# Substitutions in a nanobody designed against a Clostridium DUF2922 protein

The target, a DUF2922 domain-containing protein from Clostridium: MEHILTMVFLATQGDKVTFSVNGVKPDLKDEDVKKLMATIIAKDIFVSTKGSLVAVSSAQITQREIKKLNIK

The starting nanobody, numbered sequentially: QVQLQESGGGLVQAGGSLRLSCAASGNFPSIYYMGWYRQAPGKERELVAGILLNGRIEYADSVKGRFTISRDNAKNTVYLQMNSLKPEDTAVYYCAVIPERSILSSDTEFYWGQGTQVTVSS

This is the structural model for those sequences.
């Protein structure tokens, strides 16, 4: 079972910018994600063709299960 | 709630200068992001210049070296000094802001001013 964190930000050019992190903890709390996104904005560490990140838009955790089919 | 008051637009000859101002008012402790955008007829709105609370500045490539953005945090006012104006700078110029308290709110969008016309004649 894989958990994928997807974070969406508003950038200065007006576009939304998406970052995904694979293999996050299944018990990751909303508050932990908010702190991470606040840090990402405050540190201004991403180089983006859409400009600096200026606000949170959304975040989600996707749970993915891969069933490998026996076709050989 | 944020109210934006833009000023300083007008008609100017090519090579001339204009200074735009945008004052933000409302119930907020500070503004995180302030920026200037422009929209010419038939074109999409584009970033001209933006300035963060920490002082980081961005410019569109087309205005670098000619335009200067600055802000007065005590007045929550952003300025755009536009020098060496060209006819292609003709557009409606919009002020946009993100208050600091809104950075972590879900689905945050820019607060927009009403726009001020800048017209540069040959």
């Amino acid at each position: 079972m894989e958990h994928i964190l997807t974070m969406v930000f508003l950038a200065t050019q007006g576009d939304k910018v998406t970052f995904s992190v694979n293999g996050v903890k299944p018990d990751l709390k909303d508050e932990d994600v908010k702190k991470l996104m606040a840090t990402i904005i405050a540190k201004d560490i991403f180089v983006s063709t859409k400009g600096s990140l200026v606000a949170v838009s959304s975040a989600q955790i996707t749970q993915r299960e891969i069933k490998k089919l026996n076709i050989k | 709630q944020v109210q934006l008051q833009e000023s300083g637009g007008g008609l100017v000859q090519a090579g001339g200068s204009l200074r735009l101002s945008c004052a933000a008012s409302g119930n907020f402790p500070s503004i995180y992001y302030m920026g200037w955008y422009r929209q010419a007829p038939g074109k999409e709105r584009e970033l001209v210049a933006g300035i963060l609370l920490n002082g980081r500045i961005e410019y569109a490539d087309s205005v670098k070296g000619r335009f200067t953005i600055s802000r007065d945090n005590a007045k929550n006012t952003v300025y755009l000094q536009m020098n060496s104006l060209k006819p292609e700078d003709t557009a409606v110029y919009y002020c946009a802001v993100i208050p600091e308290r809104s950075i972590l709110s879900s689905d945050t969008e820019f607060y927009w001013g009403q726009g001020t016309q800048v017209t540069v004649s040959s």

All structures and binding outcomes here are computed predictions, with nothing measured in an assay.

## Trial 1: T108->A

Binder T108, in CDR3, rests against target A55. In this binder, T108->A leaves predicted binding about the same, so the parent sequence stays. Alanine only grazes target L10, A55 and V56, suggesting that threonine's extra atoms contribute little.

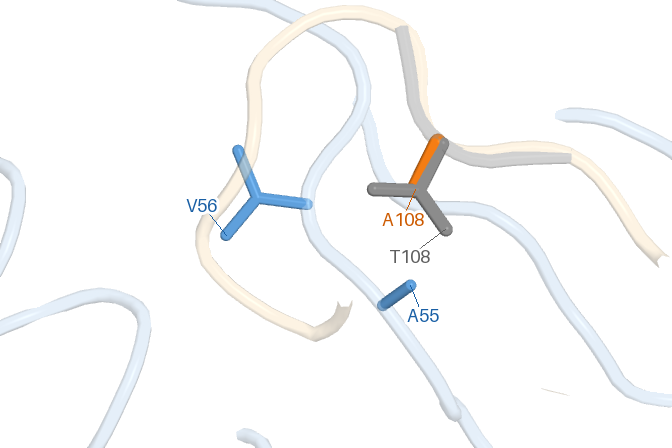
T108->A near target A55 and V56, with the old side chain gray, the new one orange and target residues blue. Only one of the repeated predictions is pictured each time, with dashes for its possible hydrogen bonds; a bond that most other predictions lack is treated as absent in the text.

## Trial 2: T108->M

The same threonine beside target A55 becomes methionine. This variant is predicted to bind far more loosely and is dropped. No reliable complex emerges, perhaps because the long side chain lacks room.

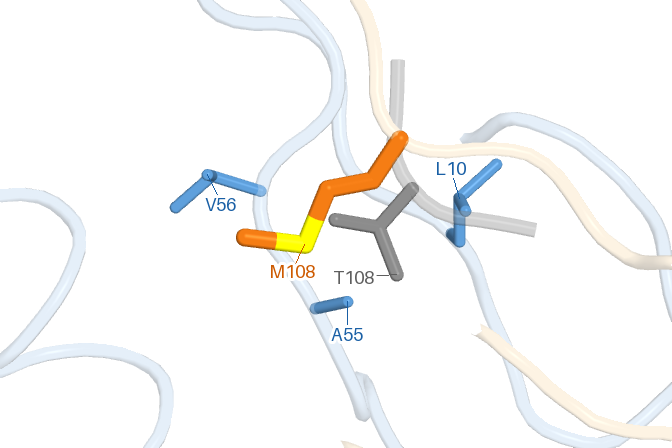
T108->M with target L10, A55 and V56.

## Trial 3: S106->G

Binder S106, in CDR3, brushes target S57. The modelled S106->G complex binds more tightly, making this the new parent sequence. Glycine lightly contacts target V56 and S57. Its flexibility and lack of a side chain may help the loop settle against that strand.

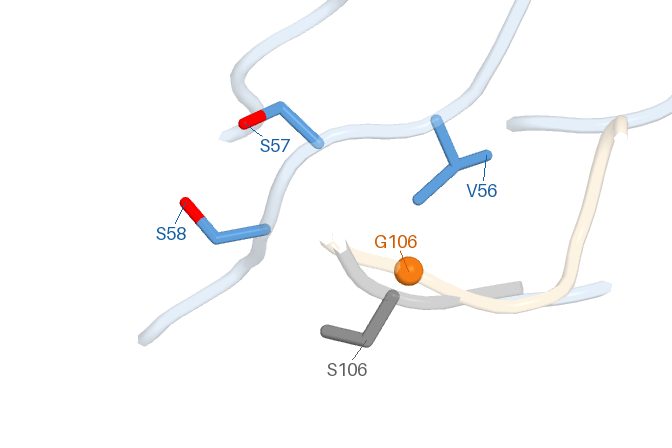
S106->G with target V56, S57 and S58.

## Trial 4: F110->L

Binder F110, in CDR3, nestles against target L10, T12 and V54. Following F110->L, the complex shows impaired predicted binding, and phenylalanine stays. Leucine merely skims target L10 and G14. Although hydrophobic, it seems too small to span the patch the ring covers.

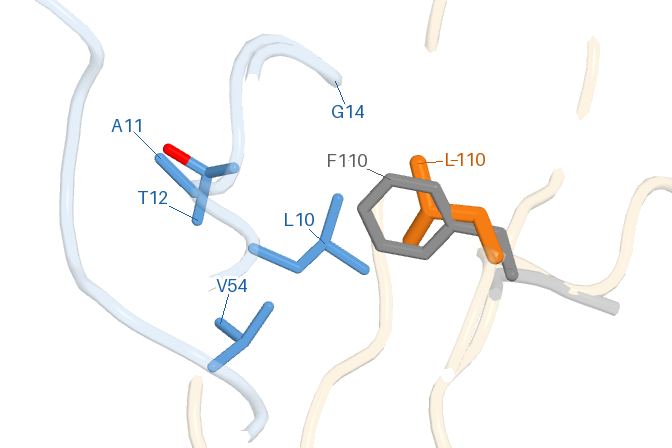
F110->L with target L10, A11, T12, G14 and V54.

## Trial 5: Y33->V + I98->S

Binder Y33 in CDR1 contacts target T12 and V54, while binder I98 in CDR3 also meets that valine. The pair appears to compromise predicted binding severely and is discarded. No dependable pose remains. Both substitutions remove nonpolar surface around target V54, and either could be responsible.

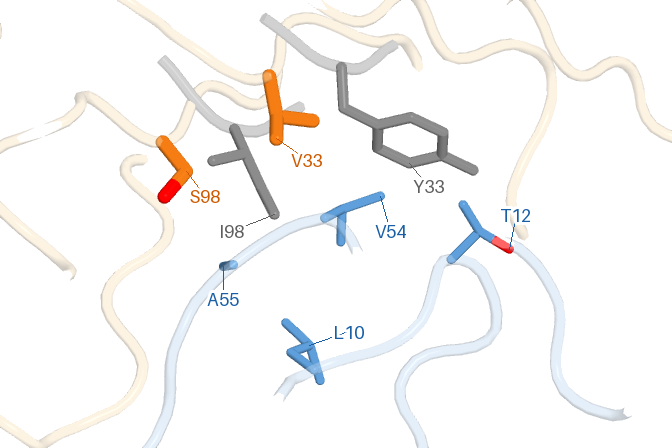
Y33->V + I98->S with target L10, T12, V54 and A55.

## Trial 6: T108->A

Binder T108, next to target A55, becomes alanine again, now alongside G106. The substitution barely alters predicted binding and is not kept. Alanine brushes target L10, K16, A55 and V56. Binder F110 gains contact with target G14 while binder I98 loses target V54, changes that may offset each other.

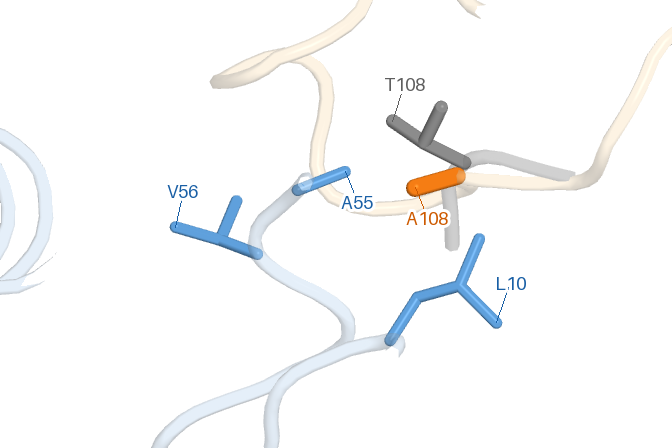
T108->A with target L10, A55 and V56.

## Trial 7: R56->K + I103->V

Binder R56 in CDR2 forms a salt bridge with target D44, and binder I103 in CDR3 shares a backbone hydrogen bond with target V56. The variant is predicted to bind more tightly and becomes the parent sequence. Both interactions survive, and valine adds packing against target I41. It may fit that helix better, though lysine could equally explain the gain.

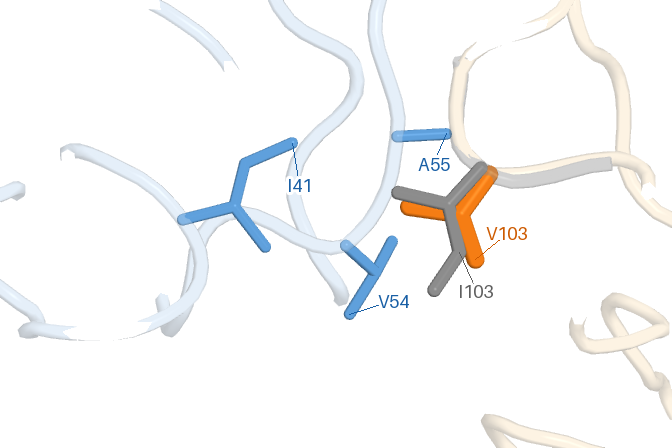
I103->V with target I41, V54 and A55.

## Trial 8: E109->D + F110->L

In CDR3, binder E109 pairs with the charge of target K16, and binder F110 covers target L10, T12 and V54. The modelled complex binds less tightly than the parent sequence, which stays. Aspartate keeps the salt bridge, but leucine holds only target L10, and binder L47 loses target T12. Given trial 4, the missing ring is the likelier cause.

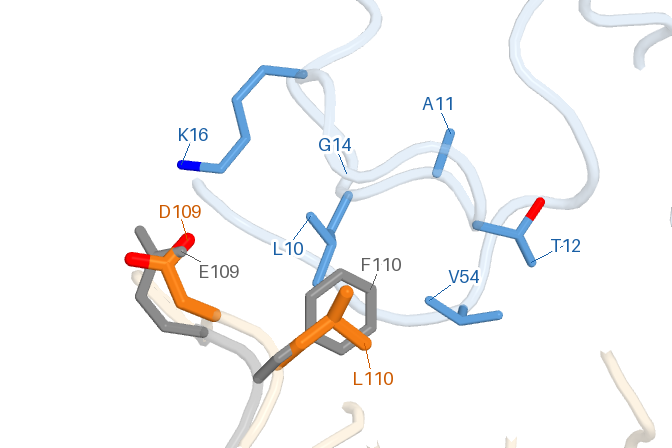
E109->D + F110->L with target L10, A11, T12, G14, K16 and V54.

## Trial 9: Y32->H + E58->W

Binder Y32 in CDR1 lies against target I41 and V54. Binder E58 in CDR2 hydrogen-bonds to target T12 and the backbone of target S52. Following these substitutions, predicted binding weakens, and neither is kept.

The pose shifts. Histidine hydrogen-bonds to the target V54 backbone, while tryptophan touches target T12, S52 and V54 and hydrogen-bonds to that serine. Binder Y33 and L47 lose target T12, and the new contacts apparently cannot replace the original fit.

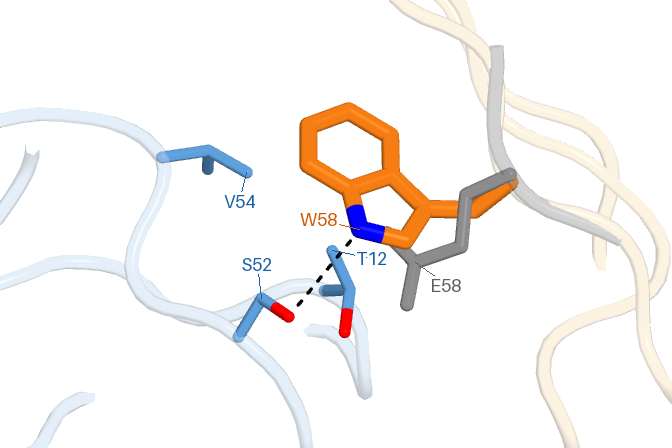
E58->W with target T12, S52 and V54, the old binder overlaid on the new pose.

## Trial 10: N54->S + I98->V

Binder N54 in CDR2 has no lasting target contact, while binder I98 touches target V54. The pair appears to compromise predicted binding badly and is dropped. Serine also makes no stable contact, and valine only grazes target L10, V54 and A55. The shorter side chain at 98 is the suspect, though this trial cannot isolate it.

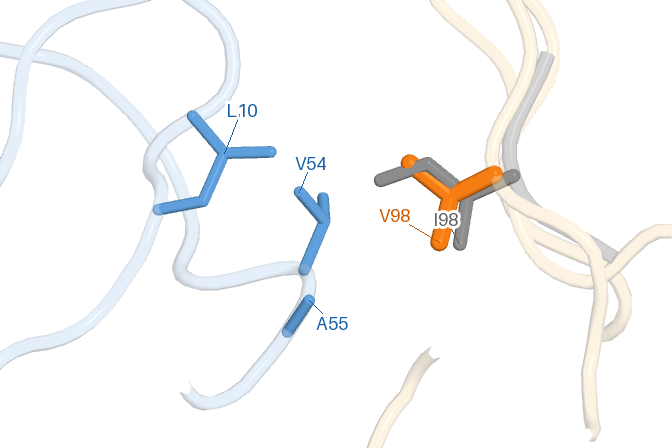
I98->V with target L10, V54 and A55.

## Trial 11: G106->L

Binder G106 lightly touches target V56 and S57. In this binder, G106->L reduces predicted binding, so glycine stays. Leucine skims target V56, S57 and S58, and binder I98 loses target V54. Since glycine also outperforms serine, the loop probably benefits from flexibility or minimal bulk here.

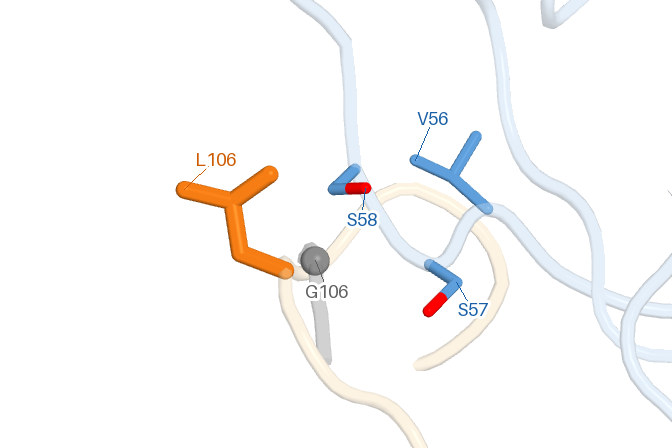
G106->L with target V56, S57 and S58.

## Trial 12: I98->V

Binder I98, against target V54, now changes alone. The variant is predicted to bind far more loosely and is rejected. No trustworthy pose emerges, so this substitution could account for trial 10. Because trial 6 loses the same contact harmlessly, isoleucine may also be supporting the shape of CDR3.

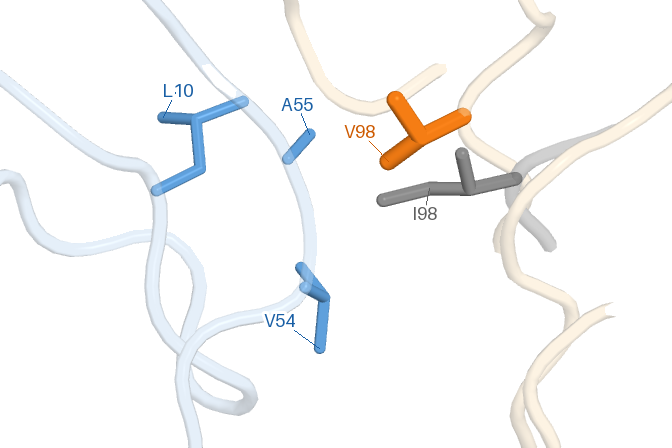
I98->V with target L10, V54 and A55.

## Trial 13: Y32->F + F110->L

Binder Y32 contacts target I41 and V54, and binder F110 contacts target L10, T12 and V54. The modelled complex binds less tightly, leaving the parent sequence in place. F32 preserves tyrosine's packing, but leucine only brushes target L10 and G14, and binder L47 loses target T12. Position 110 again looks responsible.

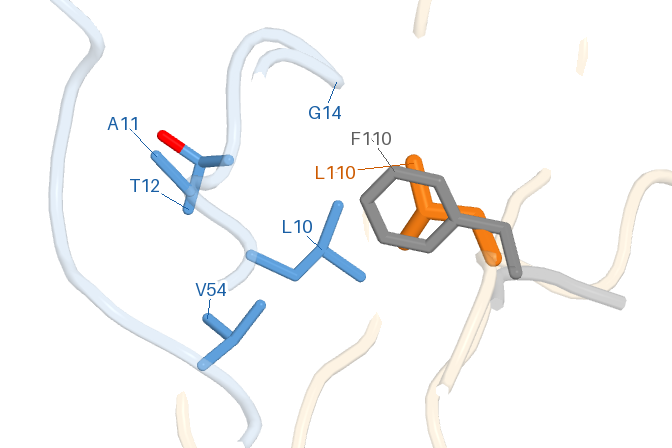
F110->L with target L10, A11, T12, G14 and V54.

## Trial 14: E58->Y + E109->D

Binder E58 hydrogen-bonds to target T12 and S52, and binder E109 forms a salt bridge with target K16. Following these substitutions, predicted binding falls sharply, and both glutamates stay.

Tyrosine lies against target T12, S52 and V54 and hydrogen-bonds to the target L53 backbone, replacing the original bonds. Unlike in trial 8, aspartate loses the salt bridge. Giving up both polar anchors probably outweighs the added packing.

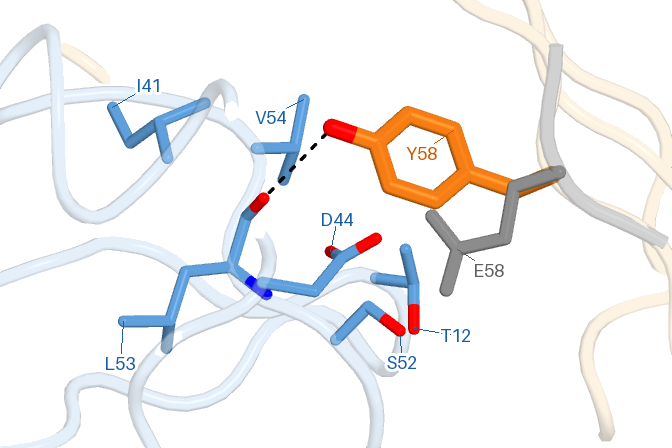
E58->Y with target T12, I41, D44, S52, L53 and V54, the old binder overlaid on the new pose.

## Trial 15: V103->F + T108->G

Binder V103 touches target I41, binder T108 touches target A55, and both form backbone hydrogen bonds with target V56. The pair appears to compromise predicted binding and is not kept. Those bonds and the I41 contact persist, but glycine loses target A55, and binder D107 loses its backbone bond to target S57. Either substitution might disturb the loop's alignment.

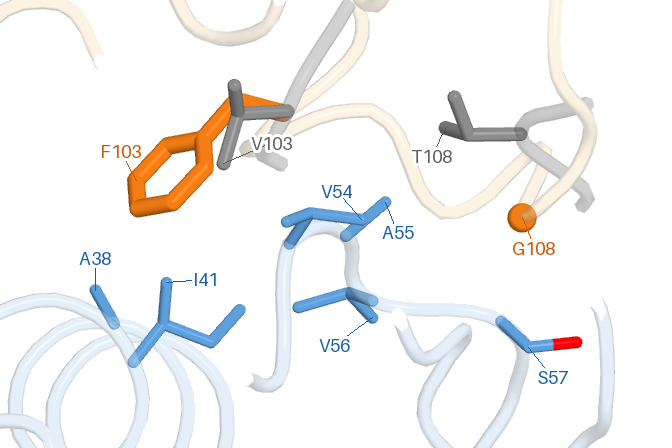
V103->F + T108->G with target A38, I41, V54, A55, V56 and S57.

## Trial 16: I31->Y + S102->R

Neither binder I31 in CDR1 nor binder S102 in CDR3 consistently touches the target. Together, the substitutions boost predicted binding and give a new parent sequence. Tyrosine makes no lasting contact, arginine just grazes target A55, and binder L47 loses target T12. These contacts do not explain the gain.

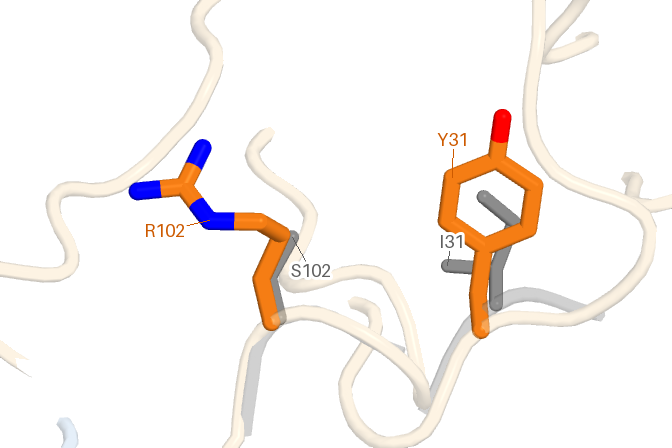
I31->Y + S102->R, with no target residue close enough to draw.

## Trial 17: K56->I + L104->I

Binder K56 forms a salt bridge with target D44, and binder L104 in CDR3 leans on target A38. The variant is predicted to bind more loosely and is dropped. I104 keeps target A38 and adds target V56. I56 touches target D44 but cannot complement its charge, which is the likelier cost.

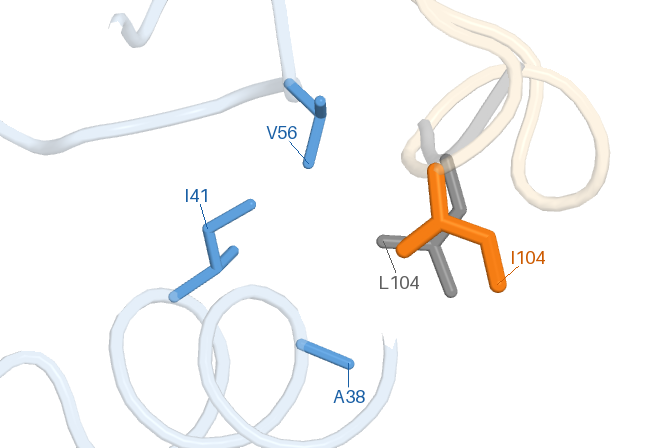
L104->I with target A38, I41 and V56.

## Trial 18: Y32->I + V103->L

Binder Y32 and V103 both contact target I41. The tyrosine also covers target V54, and the valine's backbone bonds to target V56. The modelled complex binds far less tightly, so the parent sequence stays.

The pose shifts, leaving isoleucine skimming target V54 and A55 and leucine without stable contact. Binder E58 loses its hydrogen bonds, and binder L104 loses target A38. Packing around target I41 may help orient the whole nanobody.

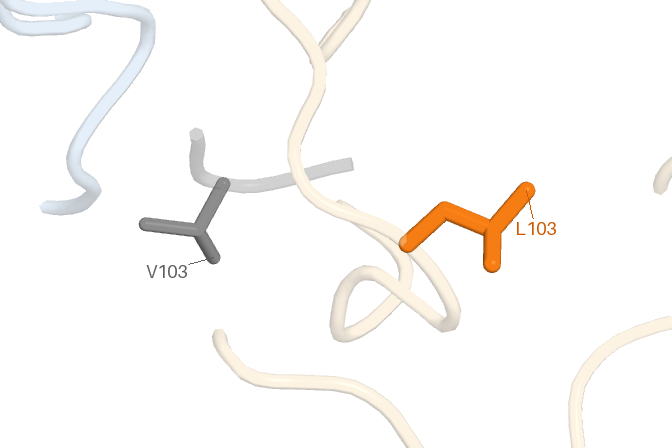
V103->L, with the old binder overlaid on the new pose and no target residue close enough to draw.

## Trial 19: F110->L

Binder F110 still covers target L10, T12 and V54. Following F110->L, predicted binding is heavily impaired, and phenylalanine stays. No convincing pose emerges, reinforcing the inference that this patch needs the broad ring.

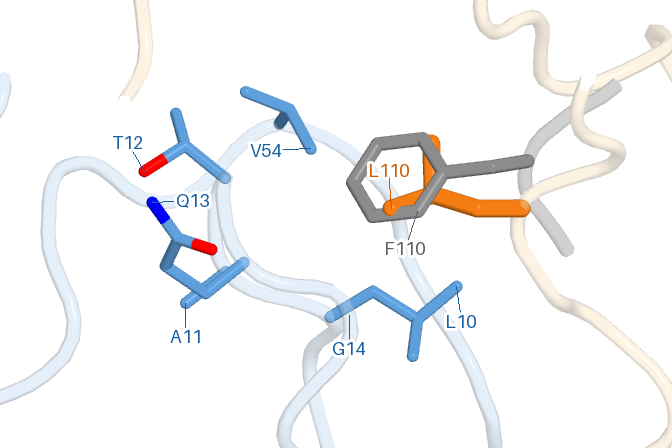
F110->L with target L10, A11, T12, Q13, G14 and V54.

## What this target wants from a binder

The best design comes from trial 16 and carries I31->Y + R56->K + S102->R + I103->V + S106->G. It has a confidently modelled interface and far better predicted binding than the start.

Its sequence: QVQLQESGGGLVQAGGSLRLSCAASGNFPSYYYMGWYRQAPGKERELVAGILLNGKIEYADSVKGRFTISRDNAKNTVYLQMNSLKPEDTAVYYCAVIPERRVLSGDTEFYWGQGTQVTVSS

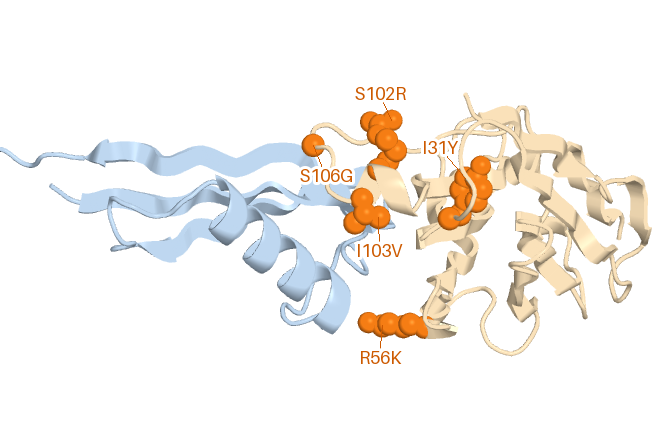
The final complex, with the target pale blue, the binder pale orange and side chains changed from the start as orange spheres.

The predictions favor aromatic rings around target V54, supplied by binder Y32, Y33 and F110, with F110 best supported by the trials. They also favor isoleucine at binder 98, although it makes no firm contact in the final model. Aliphatic binder V103 and L104 meet target I41 and A38 on the helix.

The favored polar anchors are a positive charge at binder 56 for target D44, glutamate at binder 109 for target K16, and glutamate at binder 58 for target T12 and S52. Binder Y37, in the framework, hydrogen-bonds to the target T12 backbone. Backbone bonds from binder 103 and 107 hold target V56 and S57, and that CDR3 stretch does best with glycine at 106 and a small residue, threonine or alanine, at 108.

The predictions argue against shrinking binder I98 or F110 and against adding bulk at 106 or 108. With less certainty, since these changes come only in pairs, they also disfavor an aromatic at 58 and losing the charge at 56.